Mutation trials on a minibinder against a Che-family response regulator-related protein

The target is a Thermodesulfobacteriota protein related to Che-family two-component response regulators, or possibly one domain of it.

Target sequence: MKILIIDDTRLSRMMLMKRMPEKIRNTATIIQGENGQEAVDLYREHSPDILFLDLTMPVMDGFEALTLIMAHDPQAIVYIVTADVQAKSKEKVVASGATEMEAKPISAERLTEILASLPESA

Starting binder sequence: SEDEKSLLELDLDGLEVHEQYIVIAKGLMRWLKRALRKGDKKEAAGVFQLIKEFISEVRKISQLSEEEKIMVVRETYDLAKEAEKEAQ

The predicted pose of the binder on its target:
Amino acid sequence: MKILIIDDTRLSRMMLMKRMPEKIRNTATIIQGENGQEAVDLYREHSPDILFLDLTMPVMDGFEALTLIMAHDPQAIVYIVTADVQAKSKEKVVASGATEMEAKPISAERLTEILASLPESA
Amino acid sequence: SEDEKSLLELDLDGLEVHEQYIVIAKGLMRWLKRALRKGDKKEAAGVFQLIKEFISEVRKISQLSEEEKIMVVRETYDLAKEAEKEAQ
Repeated sequence: MKILIIDDTRLSRMMLMKRMPEKIRNTATIIQGENGQEAVDLYREHSPDILFLDLTMPVMDGFEALTLIMAHDPQAIVYIVTADVQAKSKEKVVASGATEMEAKPISAERLTEILASLPESA
Repeated sequence: SEDEKSLLELDLDGLEVHEQYIVIAKGLMRWLKRALRKGDKKEAAGVFQLIKEFISEVRKISQLSEEEKIMVVRETYDLAKEAEKEAQ
């Protein structure tokens, strides 16, 4: 399982990993990036099974990154994880192809549900 | 590192959101104190950066009331000041 985590703050990425089931955290290939451009580049390079994408980032924000990623891979599984959930933002990211928008902090229970919902590779 | 692993092993289960942030703040302060006690100025500066990121995020979290945000930020600041004093 390949998991891509994109957030401009290291602490946010660490706390997301903390909330993953221990077996997944310890066995998954976890790839990290700090901005929207890295999100696009790392997605293209690694073809991850799931992307956790922050919206507010320097260089390129999460909205633009989401658009580029969905254009590249219309089947991308993208969960937006953001500190400030706004109804307009939720409508925009879902319309752009995001699987769902989650408010920070995402609960360990919710993250377990998300990761358990992924299609098996076989 | 052992300190990064310690943050990943924090027990956040069953806690309210603001309580989770307090536990995280305390974990950061243990890391800060250890870095300062070792005299590792680069590591200590890195932990201070994490604390700044933590405070910035807490202020934006919509799942916290304004009173809860103020409480977490104030507690974090007080803990950081105590950690610096204890490391001298």

However plausible they look, the structures and binding effects described here are computed, not measured.

Trial 1 makes L8->D, K42->E and Q63->M in the starting binder. L8, in helix 1, rests on target M17 and K18, with a backbone hydrogen bond to K18. K42, in helix 3, has no lasting contact, and loop residue Q63 hydrogen-bonds to the target backbone from A103 to P105. Predicted affinity falls sharply, and the starting design remains the current lead. D8 forms a salt bridge with target K18 and M63 moves onto target V85, while binder E4 and L12 lose their contacts. The new charge pair probably cannot repay the lost packing and hydrogen bonds.

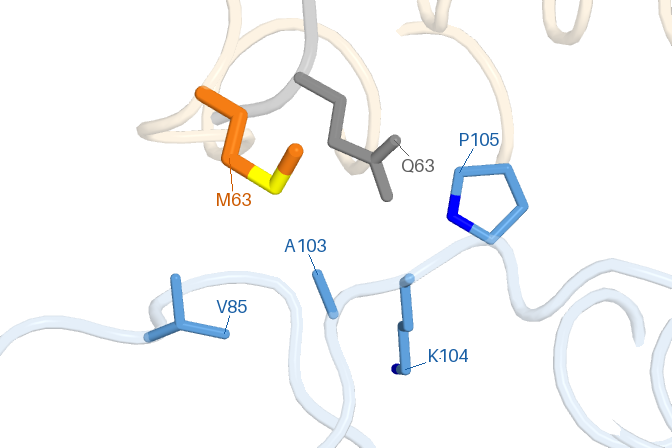
Q63->M, with the old side chain in gray, the new one in orange, and target V85, A103, K104 and P105 in blue. In every panel, a dashed line is a polar contact in that particular model; the text follows the consensus of the predictions, so the two can differ.

Trial 2 changes two binder loop residues, L10->Q and I61->P. L10 makes a backbone hydrogen bond to target K18, and I61 lies against target A83 and K104. The variant is a much poorer predicted binder and is dropped. It cannot be placed reliably on the target. Proline may distort its loop, but the two mutations cannot be judged separately.

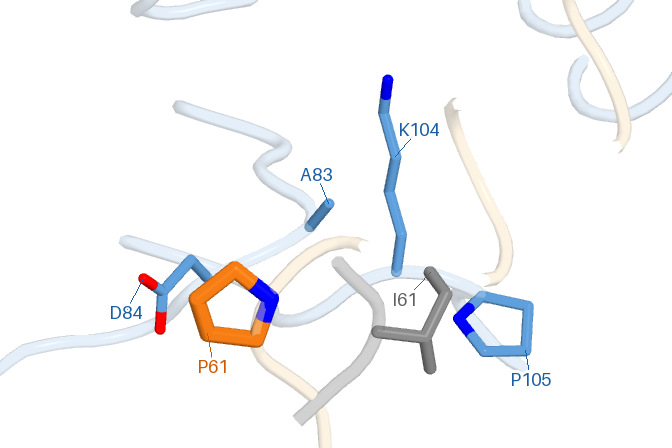
I61->P, laid onto the earlier design's pose, with target A83, D84, K104 and P105.

Trial 3 combines I24->L, E53->A and Q63->N. I24, in helix 2, touches target M15. E53, in helix 3, sits against target T9 and hydrogen-bonds to the backbone of R10 and L11, while Q63 holds the target's A103 to P105 stretch. This design comes out far behind in the prediction, with no dependable binding arrangement. Alanine cannot make the side-chain hydrogen bonds of E53, which is one plausible cause.

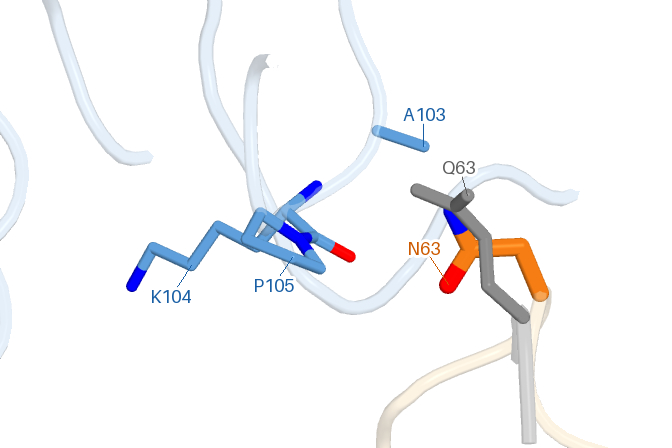
Q63->N beside target A103, K104 and P105.

Trial 4 makes only L8->M, at the helix 1 position that lies on target M17 and K18. Predicted affinity rises, and the variant becomes the current lead. M8 keeps the leucine's contacts, backbone hydrogen bond included, and also reaches target M14. A longer, flexible nonpolar side chain seems to follow this methionine-rich target helix more closely.

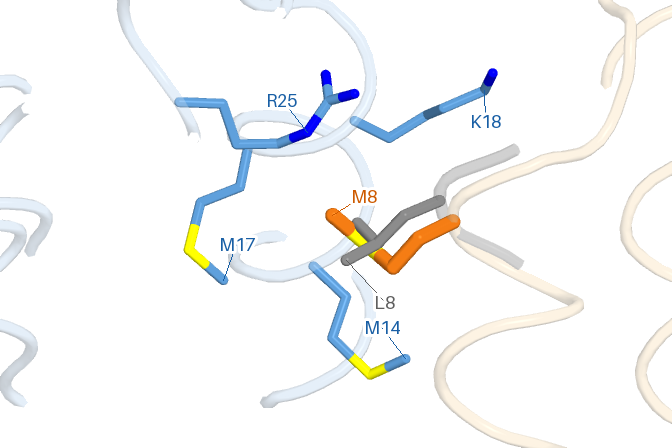
L8->M with target M14, M17, K18 and R25.

Trial 5 introduces L7->F, I61->T and L64->V. L7, in helix 1, touches target M14, I61 leans on target A83 and K104, and loop residue L64 has no persistent partner. The result is a better predicted binder, and all three mutations are carried forward. F7 spreads over target L11, M14 and M15, and T61 hydrogen-bonds to the backbone of target K104. Binder W31 and L50 now reach target M14, and Q63 rests on target P105, although E57 loses a salt bridge to target K104 and S62 its hydrogen bonding to target A83. The aromatic ring plausibly fills the nonpolar patch better, but its contribution is not isolated.

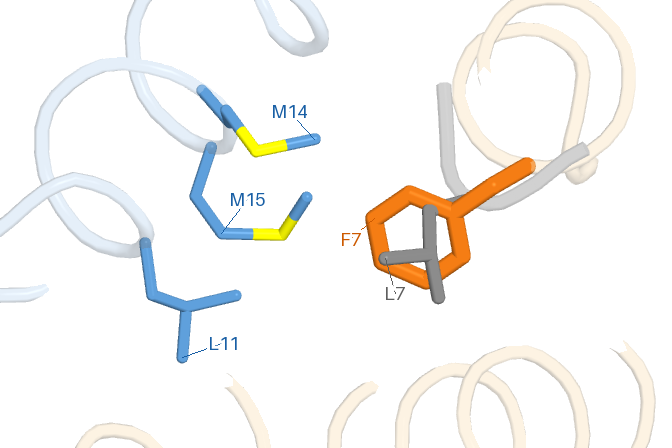
L7->F with target L11, M14 and M15.

Trial 6 tests E57->H in helix 3, where the glutamate hydrogen-bonds to target S12. The variant comes out behind the current lead in the prediction. H57 lies against target K104 and no longer bonds to S12. The carboxylate probably suits this spot better, as it can accept a hydrogen bond from the serine and complement the nearby lysine's charge.

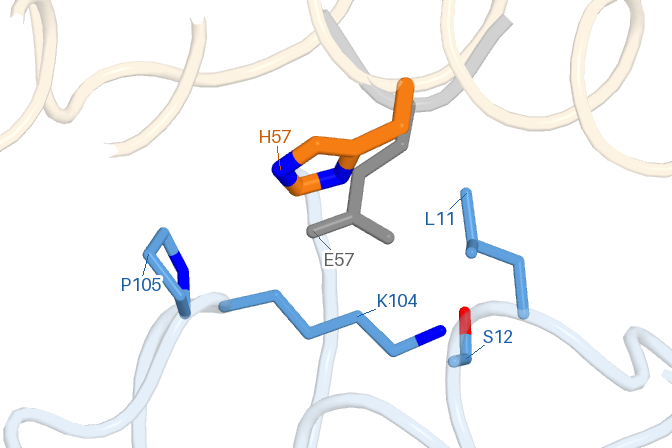
E57->H among target L11, S12, K104 and P105.

Trial 7 pairs F48->R in helix 3 with A80->L in helix 4. Neither original residue is in regular contact with the target. Predicted affinity rises, so both mutations join the current lead. The new residues do not engage the target either, and the contacts do not explain the gain. An effect on the binder's own fold is possible.

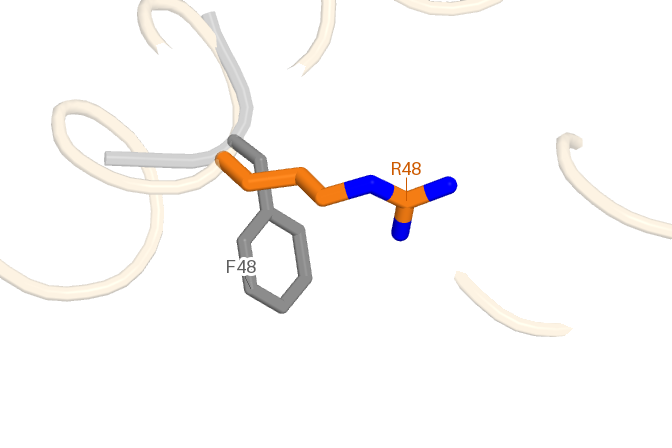
F48->R, with no target residue near enough to be drawn.

Trial 8 makes E9->W in helix 1 and S62->I in the loop after helix 3. E9 only grazes target K18, and S62 is marginally in touch with target V85 and A103. The design is a poorer predicted binder and is set aside. W9 merely brushes target K18 and E22. I62 settles onto target V85 and A103, while binder Q63 trades its packing on A103 for a hydrogen bond to the backbone of target P105. A large tryptophan with little to cover may cost more than the isoleucine adds.

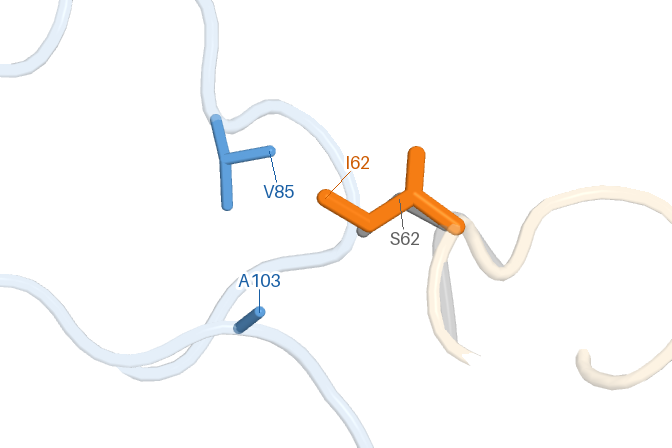
S62->I next to target V85 and A103.

Trial 9 brings together I24->M, E53->Y and Q63->D. I24 contacts target M15, E53 bonds to the backbone of target R10 and L11, and Q63 lies on target A103 and P105. Predicted affinity falls steeply, and the model finds no convincing placement for the binder. Replacing the carboxylate at 53 with a bulky ring could be responsible, though either other mutation may contribute.

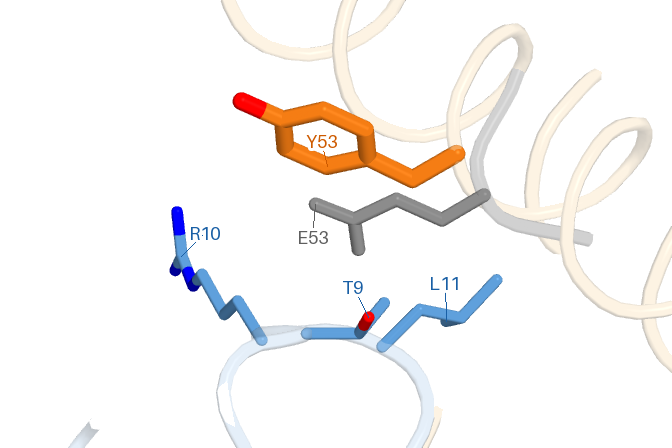
E53->Y with target T9, R10 and L11.

Trial 10 applies F54->S, Q63->K and R74->K. F54, in helix 3, touches target L11, Q63 rests on target A103 and P105, and R74, in helix 4, has no stable contact. The variant comes out ahead in the prediction and takes over as the current lead. K63 keeps the glutamine's packing and adds a hydrogen bond to the backbone of target P105. S54 hardly reaches target L11, and binder L12 comes off target K18. Lysine may fit because its long chain can lie along the target while its amine reaches a backbone carbonyl, but the gain belongs to the three mutations together.

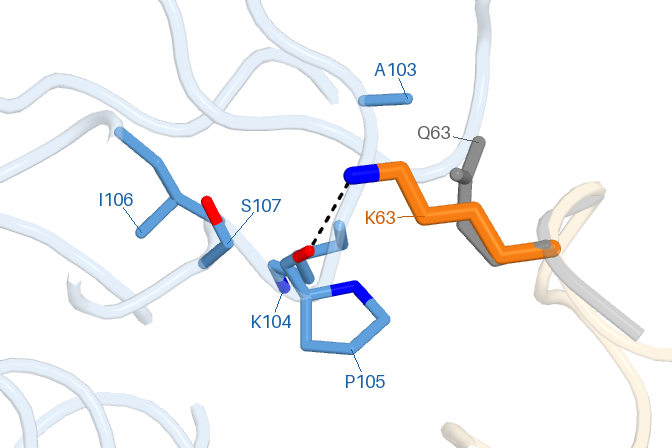
Q63->K alongside target A103 through S107.

Trial 11 makes E53->V and K60->R, both in helix 3. E53 touches target T9 and bonds to the backbone of R10 and L11, while K60 skims target A83. This is a far poorer predicted binder. V53 contacts target T9 and L11 without hydrogen bonds, R60 rests on target A83, and binder L50 leaves target M14. Target R10 and L11 begin a helix, where exposed backbone NH groups favor a carboxylate, so losing that pairing is the likeliest cost.

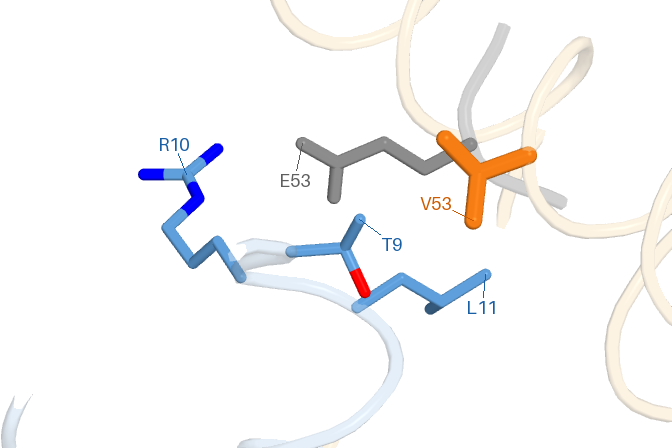
E53->V beside target T9, R10 and L11.

Trial 12 combines E57->H with K63->I. E57 bonds to target S12, and K63 lies on target A103 and P105, bonding to the P105 backbone. Predicted affinity falls. This time H57 hydrogen-bonds to target T9 and S12 and touches L11 and S12, while I63 keeps the packing but lacks the hydrogen bond. That missing bond may matter. Histidine has also now trailed with and without a bond to S12, which suggests that the glutamate's charge or shape counts.

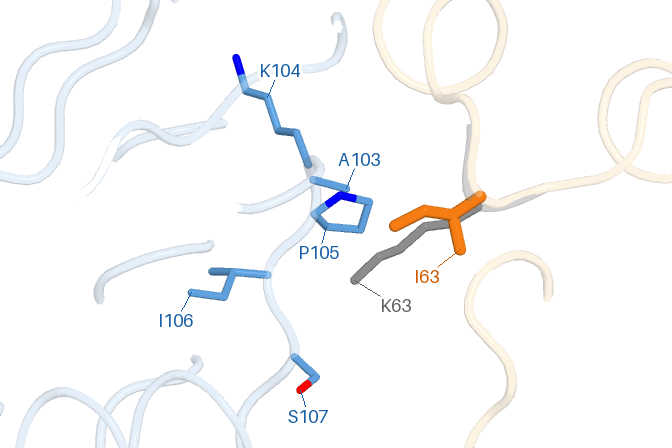
K63->I alongside target A103 through S107.

Trial 13 tries E57->P alone, again replacing the hydrogen-bond partner of target S12. The design comes out behind in the prediction. P57 makes no lasting contact, and binder K63 loses its packing on target P105, although K60 gains a contact with target A83. Proline removes the polar interaction and probably also disturbs helix 3.

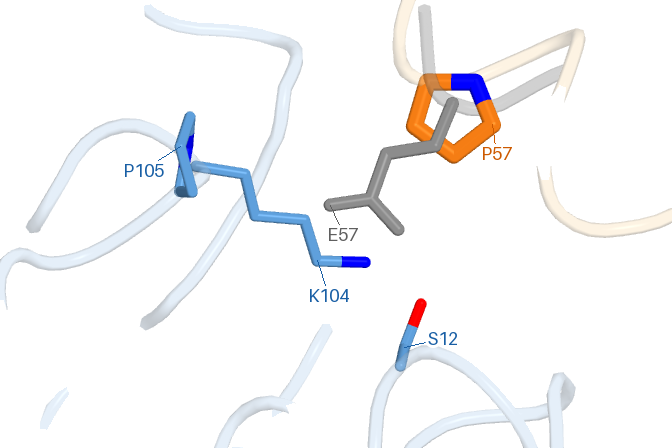
E57->P with target S12, K104 and P105.

Trial 14 alters helix 2 through Q20->E and I24->A. Q20 hydrogen-bonds to target R19, and in the current lead I24 touches both target L11 and M15. Predicted affinity falls a long way, and no well-defined complex emerges. Glutamate could in principle pair with the arginine, while alanine may leave a gap over the nonpolar patch, but neither effect can be checked here.

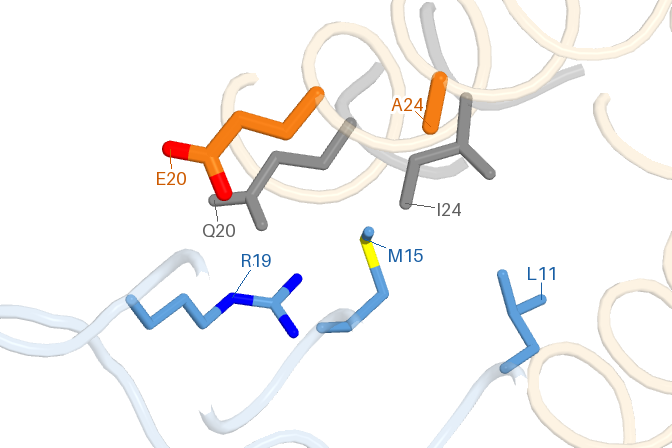
I24->A and Q20->E, laid onto the earlier design's pose, with target L11, M15 and R19.

Trial 15 makes E4->M and I24->T. E4, in helix 1, forms a salt bridge with target R10 and touches M14, and I24 covers target L11 and M15. Predicted affinity is essentially unchanged, and the current lead is kept. Both new side chains make only glancing contact, but binder L12, E57 and K60 gain packing on target K18, K104 and A83, respectively. These gains may offset the losses, and neither the salt bridge nor the isoleucine appears indispensable.

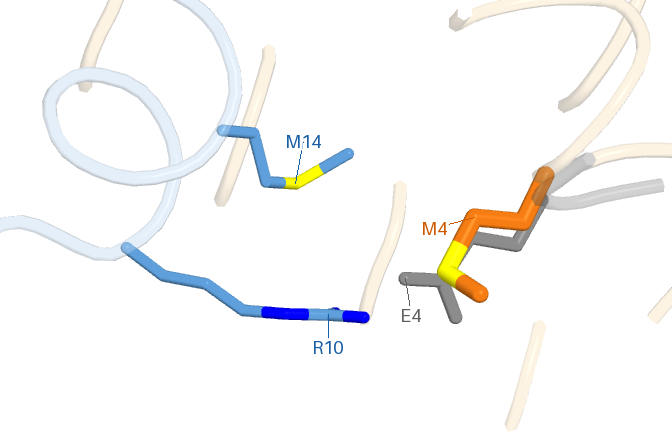
E4->M near target R10 and M14.

Trial 16 introduces L10->F, I24->K and K63->S. L10 has its backbone hydrogen bond to target K18, I24 lies on target L11 and M15, and K63 holds target A103 and P105. The variant comes out far behind in the prediction, and its position on the target is uncertain. A charge at 24 would face nonpolar side chains, and serine is probably too short to do the work of K63.

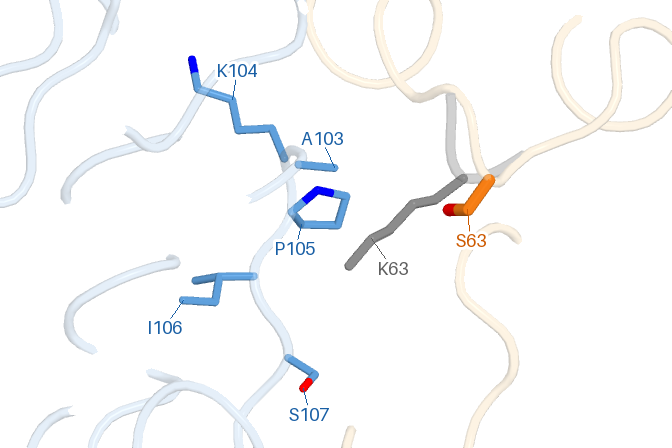
K63->S, laid onto the earlier design's pose, with target A103 through S107.

Trial 17 groups E4->D, I24->L and E53->A. E4 pairs with target R10, I24 contacts target L11 and M15, and E53 bonds to the backbone of target R10 and L11. The result is a much poorer predicted binder with no trustworthy placement. It shares I24->L and E53->A with trial 3, which points toward one or both of them without separating the two.

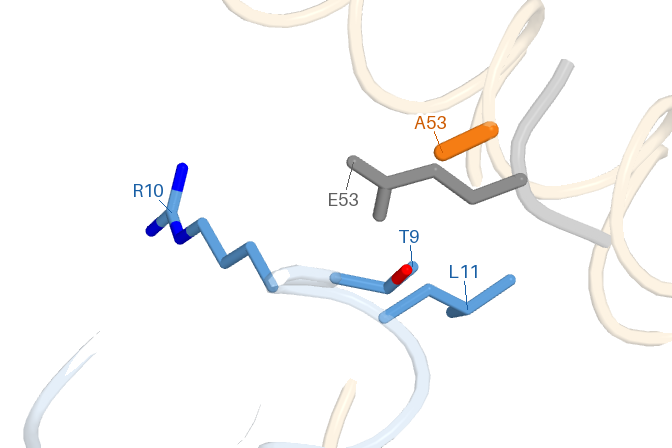
E53->A with target T9, R10 and L11.

Trial 18 pairs L10->G with E53->K. L10 makes the backbone hydrogen bond to target K18, and E53 caps the target helix at R10 and L11. Predicted affinity falls heavily. The binder shifts, so that G10 makes backbone hydrogen bonds to target E22 and R25, K53 only rests on target L11, and F7 leaves target L11 and M15. A positive charge is likely unwelcome at the start of the target helix, and glycine may loosen the binder loop.

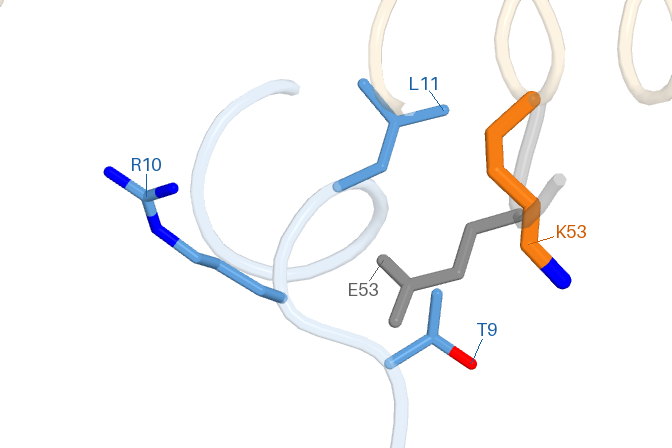
E53->K next to target T9, R10 and L11.

The best design overall is the one from trial 10, a far better predicted binder than the start, with a confidently modelled interface. It carries L7->F, L8->M, F48->R, F54->S, I61->T, Q63->K, L64->V, R74->K and A80->L.

Final binder sequence: SEDEKSFMELDLDGLEVHEQYIVIAKGLMRWLKRALRKGDKKEAAGVRQLIKESISEVRKTSKVSEEEKIMVVKETYDLLKEAEKEAQ

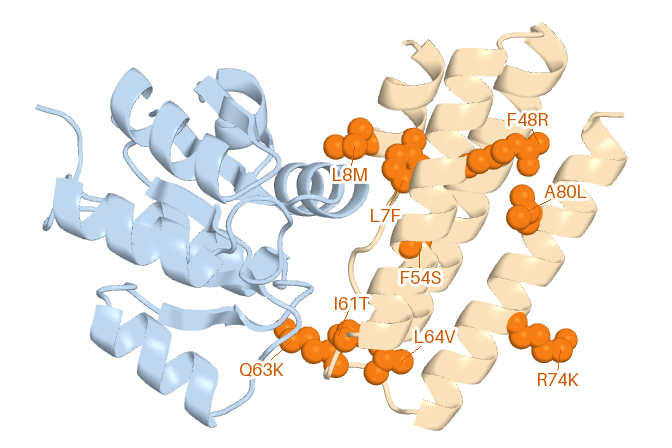
The whole final complex, with the target in pale blue, the binder in pale orange and the side chains that differ from the start as orange spheres.

The predictions favor a binder that covers target L11, M14 and M15 with nonpolar side chains. An aromatic residue at binder position 7 and methionine at 8 do this, supported by I24, W31 and L50, although L8->M is the only improvement tested alone. Further along the same target helix, binder positions 8 and 10 make backbone hydrogen bonds to K18, and binder Q20 bonds to R19.

At the start of that helix, the predictions favor glutamates at binder positions 53 and 57, facing the backbone of target R10 and L11 and the nearby S12. Every variant that replaces E53 falls far behind, always in company with other mutations, and replacing E57 with histidine or proline is enough to lower predicted affinity. Along target A103 to P105, the favored side chains can hydrogen-bond to the backbone, as binder T61 and K63 do.

The changes to avoid, on this evidence, are removing either glutamate, putting a charge at binder position 8 or 24, placing proline at 57 or 61, and using a short or purely nonpolar side chain at 63. Most of these warnings come from combined mutations. Binder E4 and the original F54 appear more replaceable, and added nonpolar bulk at the edge of the interface does not necessarily raise predicted affinity.